Scientist: The starting design is a 74-residue minibinder against a GIY-YIG nuclease family protein from Hyphomicrobiales.

The target sequence is MEESGRLIRNYGLFWRKHEVDWKQRRHGRLIGLGVRKINGGRVDFSQQRGIYALYDDTFRLIYVGQAGGKDRRLYPRLRKHAHSVLSERWTRFSWFGICDVDWETAVDIRGLREVPDEIRTDRVNVLNHLEAILIMAGEPIKNLKGGIFGKDVTHFRQVPLNRQHQKPDEEDFSEEEE

The binder starts as GISIEVIELRWEIVIAFLLAIDRNPEFGESPEFKKYLKEVLKASVTKSAKELRKLKKEVKKKLKRMEEEFEKEQ

How does it sit?

Colleague: All structures and outcomes here are computed predictions, not assay results. The binder's first helix lays W11, V14, I15 and L18 across a largely hydrophobic surface, formed by target strand residues such as I51 and V64 and helix residues such as L130 and L134. Binder I2 and I4 make backbone hydrogen bonds to a target loop, while L37, L41 and V45 of the binder's third helix follow the target helix.

Scientist: What does the mutant W11→F + A43→S do?

Colleague: It is expected to enhance affinity greatly, and becomes the parent sequence. F11 keeps the tryptophan's contacts with target G50, I51, Q66 and I98 and adds L7, I8 and L130. Binder V14, I15 and L19 also gain contacts. Position 43, in the third helix, makes no lasting contact either way, so a better fit of the smaller ring is the likelier cause, though neither substitution is tested alone.

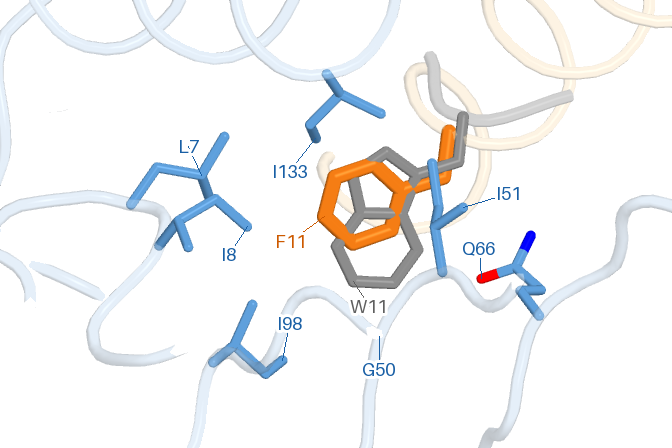
W11→F, with the old side chain gray, the new one orange, and target residues including L7, I51, Q66 and I98 blue. Dashes in these pictures mark polar contacts in a single prediction; only those that persist from model to model count as bonds in the text.

Scientist: And L18→I + L41→V?

Colleague: That pair is expected to reduce affinity. Binder position 18 gives up target V64 and A137 for G138, and position 41 trades target E131 and L134 for L127. Both new side chains branch close to the backbone and may fill these spaces less well than leucine.

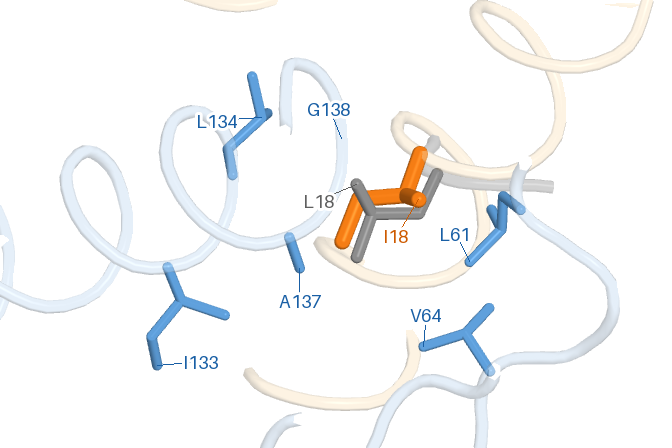
L18→I beside target V64, L134, A137 and G138.

Scientist: How about E8→M + F11→W?

Colleague: This mutant is expected to reduce affinity sharply. Methionine cannot keep binder E8's salt bridge to target R49, and the restored tryptophan loses target L7, I8, I51 and L130. That fits a preference for phenylalanine, but either substitution could contribute.

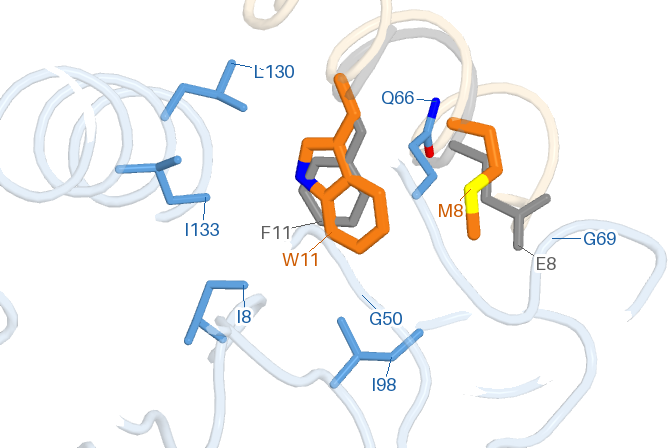
E8→M + F11→W among target G50, Q66, G69 and I98.

Scientist: What happens with D22→A alone?

Colleague: It is expected to reduce affinity greatly. In the parent sequence, D22 lies late in the first helix against target L61. The mutant cannot be placed reliably on the target, so there are no trustworthy new contacts to explain the result.

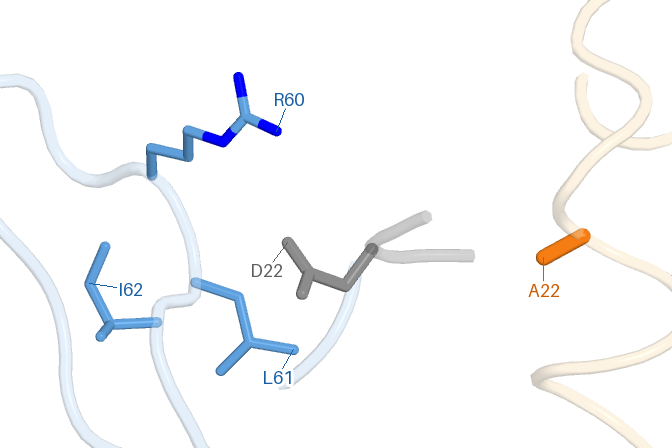
D22→A laid onto the parent sequence's pose, near target R60, L61 and I62.

Scientist: And G1→Y + I7→W?

Colleague: Together they are expected to reduce affinity substantially. At the binder's tip, glycine only grazes target E118 and I119, whereas tyrosine rests on them and on R120. In the first helix, W7 meets target L7 and I119 just as isoleucine does. The extra bulk may fit poorly, but the contacts do not explain the loss.

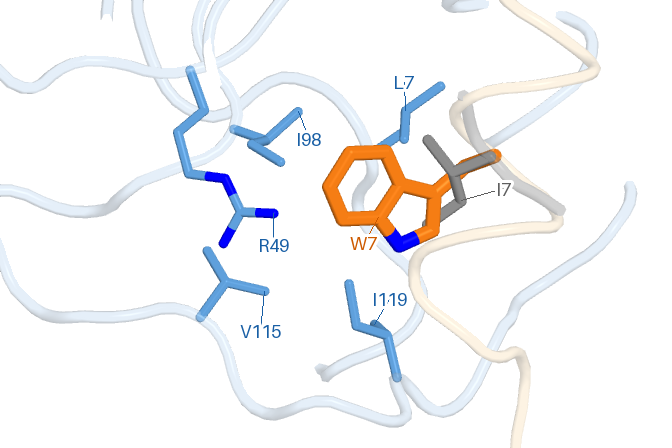
I7→W with target L7, I98, V115 and I119.

Scientist: What about I2→M + I15→F?

Colleague: These too are expected to reduce affinity by a wide margin. M2 keeps the backbone hydrogen bond to target I119 but shifts from target T121 to V126. F15 stays on the target's V64 to Q66 strand and reaches target I51, which binder V14 no longer touches. The ring may displace its neighbour, although the substitutions' effects cannot be separated.

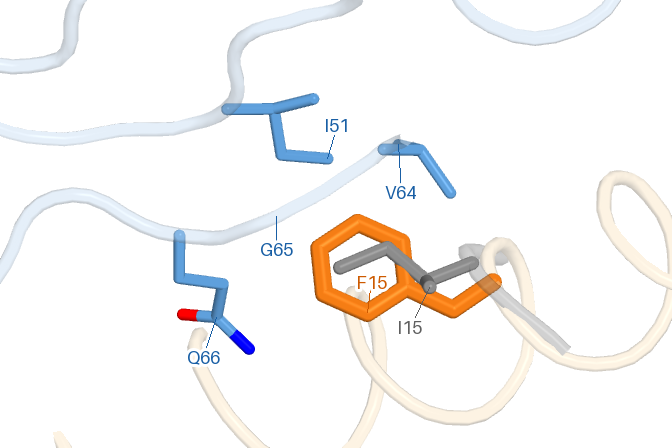
I15→F against target I51, V64, G65 and Q66.

Scientist: How does L18→A + L19→A fare?

Colleague: It is expected to reduce affinity. A18 retains target V64 but falls short of L134 and A137, and position 19 lets go of target V64. Binder F17 picks up target L134 as binder L41 loses it. The shorter side chains probably bury less hydrophobic surface.

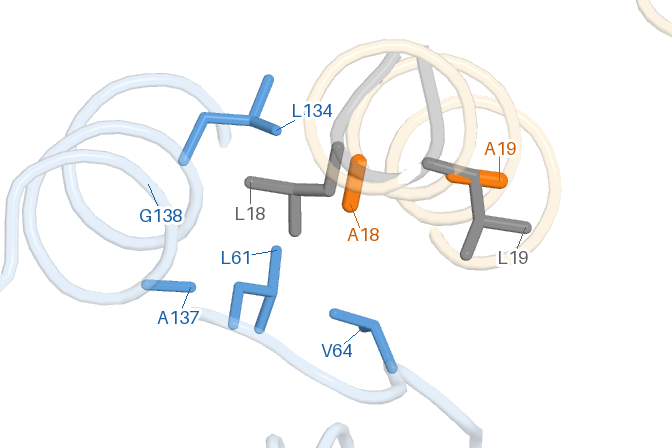
L18→A + L19→A near target L61, V64, L134 and A137.

Scientist: And V14→M?

Colleague: This substitution is expected to reduce affinity strongly. Methionine keeps valine's contacts with target I51, L130 and L134 and adds I133, but binder L41 comes off target L134. A longer side chain at this central position may push neighbouring surfaces apart, so an added contact need not mean a better fit.

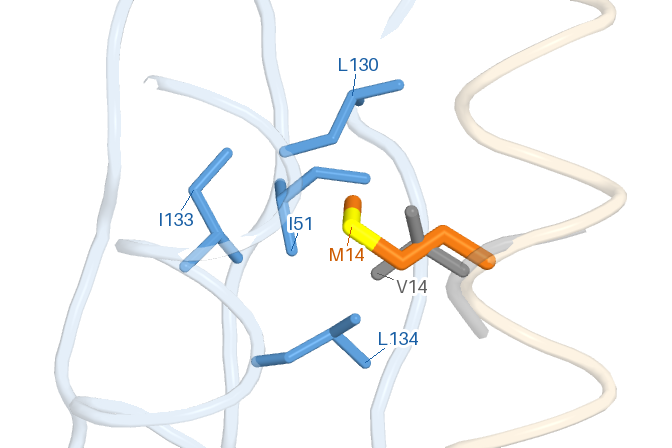
V14→M among target I51, L130, I133 and L134.

Scientist: What does E29→K do in the second helix?

Colleague: Affinity is expected to stay about the same, so it is not kept. Binder E29 sits near the similarly charged target E139. Lysine removes that pairing but finds no stable partner, which suggests any repulsion there matters little.

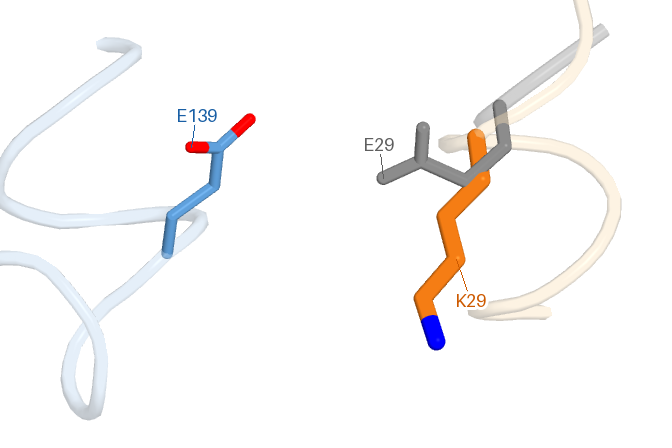
E29→K and target E139.

Scientist: And R10→L, in the first helix?

Colleague: It is expected to enhance affinity, and joins the parent sequence. Both side chains lie against target L130. Leucine plausibly suits that hydrophobic neighbour better because it covers it without bringing a charge along.

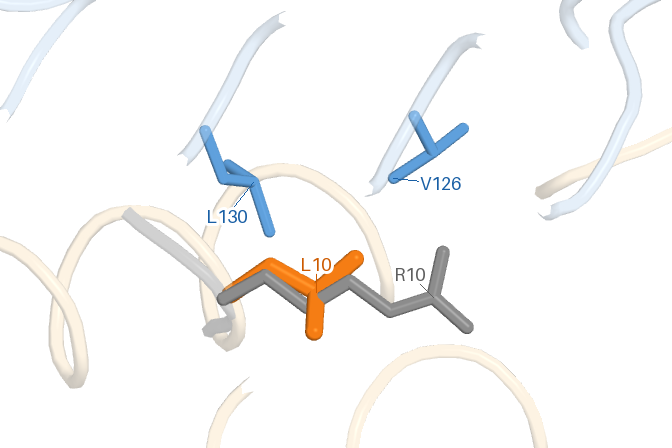
R10→L beside target V126 and L130.

Scientist: What about E8→D?

Colleague: No real change in affinity is expected, and the parent sequence keeps E8. Aspartate preserves the salt bridge to target R49 and the backbone hydrogen bond with target Q66. The shorter side chain stops leaning on Q66, apparently at little cost.

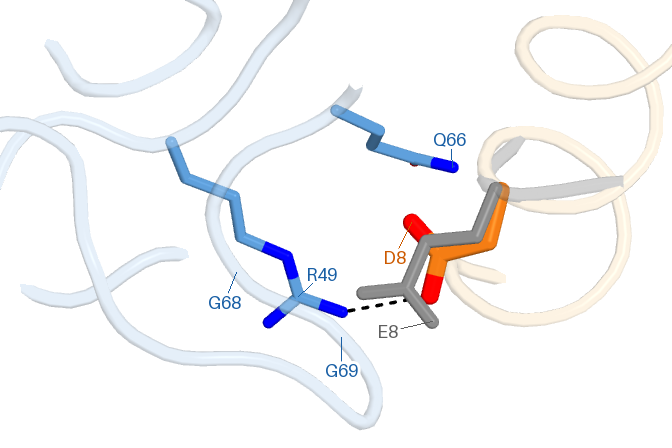
E8→D with target R49, Q66, G68 and G69.

Scientist: How does I7→Q + V45→K come out?

Colleague: The pair is expected to reduce affinity severely. Q7 exchanges target I119 for I98, and binder I4 loses its backbone hydrogen bond to target D117. K45 gains a backbone hydrogen bond with target R123 but gives up valine's packing against R123 and V126. Binder L41 and T46 also lose contacts. Polar side chains may suit one or both sites poorly.

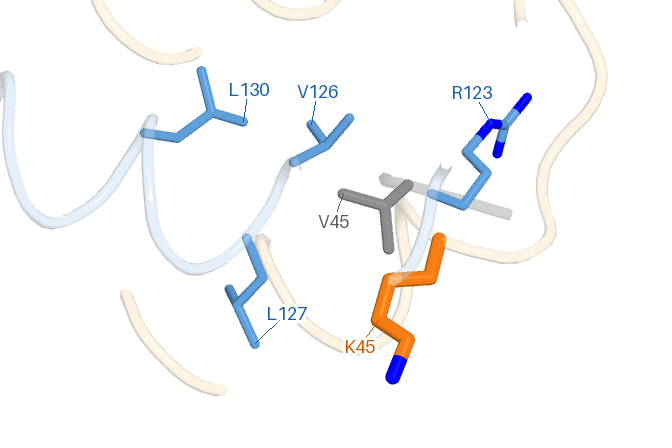
V45→K near target R123, V126, L127 and L130.

Scientist: And E8→D + L37→K?

Colleague: That is expected to leave affinity much as it is, so neither is adopted. D8 again holds target R49 and Q66. K37 touches target L134 as leucine does, perhaps using its hydrocarbon stem while its charge stays in water.

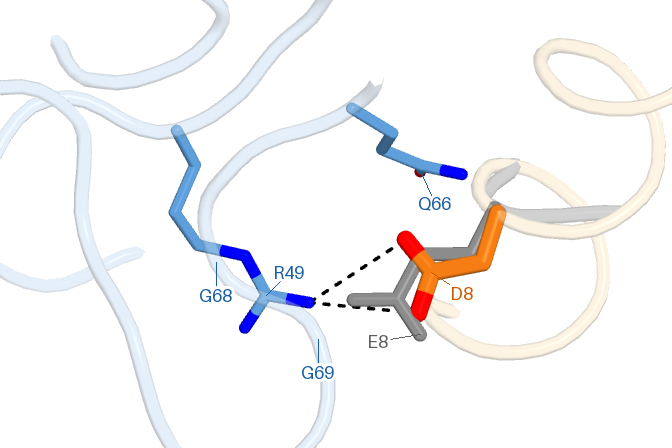
E8→D in this paired mutant, beside target R49 and Q66.

Scientist: What does V6→T do?

Colleague: Expected affinity is essentially unchanged, and valine stays. Although position 6 is in the first helix, neither side chain engages the target consistently, which probably explains the indifference.

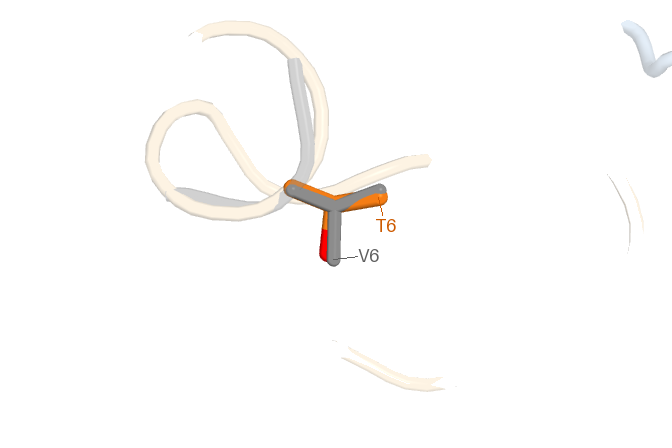
V6→T, with no target residue close enough to draw.

Scientist: What about E8→D + D22→A?

Colleague: This combination is expected to enhance affinity, and both enter the parent sequence. D8 keeps the salt bridge to target R49 and hydrogen bonds to Q66. A22 still touches target L61 and adds a backbone hydrogen bond with R60. Binder L19 reaches target Y63, binder P25 meets target R60, and binder V45 gains a backbone hydrogen bond with target R123, although the binder's F11 and V14 shed some contacts.

E8→D alone is neutral, while D22→A alone fares very badly in the earlier parent sequence with E8 and R10. Alanine's benefit therefore seems to depend on D8, L10 or both.

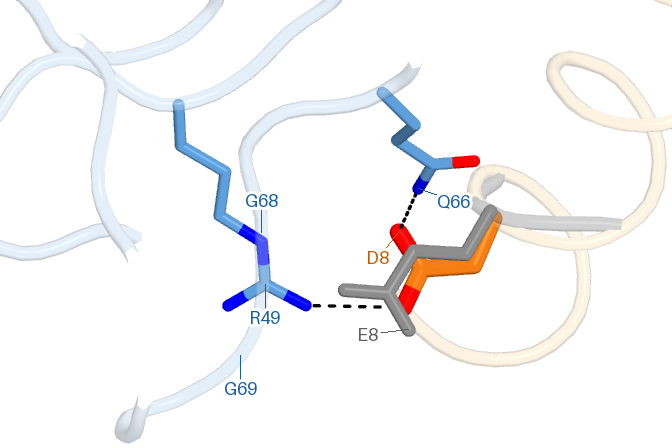
E8→D in the mutant carrying A22, near target R49 and Q66.

Scientist: And D8→A + L41→D?

Colleague: Affinity is expected to hold roughly level, and the parent sequence stands. A8 has a backbone hydrogen bond with target Q66 but no salt bridge to R49. D41 leaves target L130 and L134 and sits near the like charge of target E131. Both look costly, so the contacts do not account for this result.

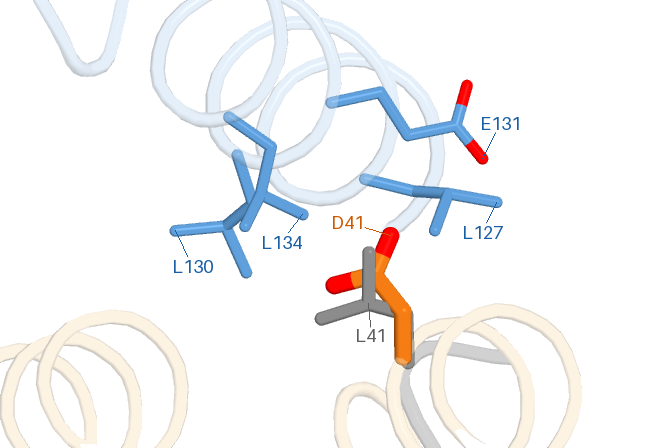
L41→D with target L127, L130, E131 and L134.

Scientist: How about L19→W?

Colleague: It is expected to make little difference to affinity, and is not carried forward. Tryptophan keeps leucine's contacts with target Y63 and V64 and donates a hydrogen bond to the V64 backbone. Binder F11, V14 and I21 gain contacts, but D8 loses its hydrogen bond to target Q66 and binder P25 leaves target R60. The gains and losses may cancel.

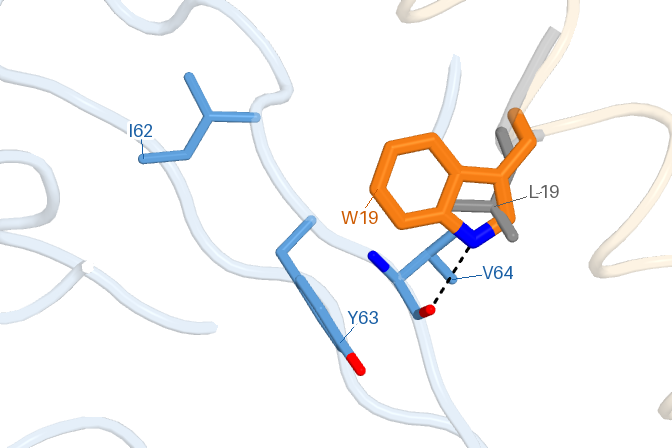
L19→W beside target I62, Y63 and V64.

Scientist: Which design is best overall?

Colleague: The one carrying E8→D + R10→L + W11→F + D22→A + A43→S. Its interface is modelled with confidence, and its predicted affinity is far better than the starting design's.

Its sequence is GISIEVIDLLFEIVIAFLLAIARNPEFGESPEFKKYLKEVLKSSVTKSAKELRKLKKEVKKKLKRMEEEFEKEQ

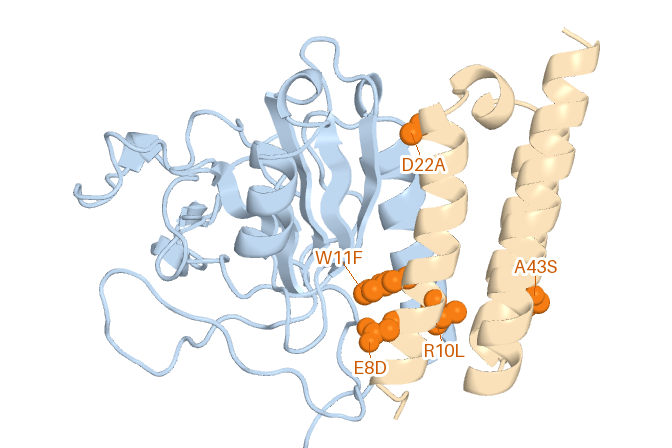
The final complex, with the target pale blue, the binder pale orange and the side chains that differ from the start as orange spheres.

Scientist: So what does this target want from a binder?

Colleague: The predictions favor a helix with closely fitted hydrophobic side chains spanning the target's strands and its L130 to L134 helical face. On the binder, that means leucine at 10, valine at 14 and, judging from paired substitutions, phenylalanine at 11, isoleucine at 15 and leucine at 18. Around this core, binder I2 and I4 pair with the backbone of target I119 and D117, while binder I7 and V45 cover flanking hydrophobic spots. Alanine at 22 suits target R60 and L61, but is favored only in the design that also has D8 and L10.

An acid at binder position 8 pairs with target R49, though one mutant loses both that bridge and binder L41 without a clear penalty. Binder positions 6, 19, 29 and 37 also tolerate some change. The predictions argue against methionine at 14 and, with the blame less certain, against extra bulk at 7, 11 or 15, trimming or reshaping L18, and polar side chains at 7 and 45.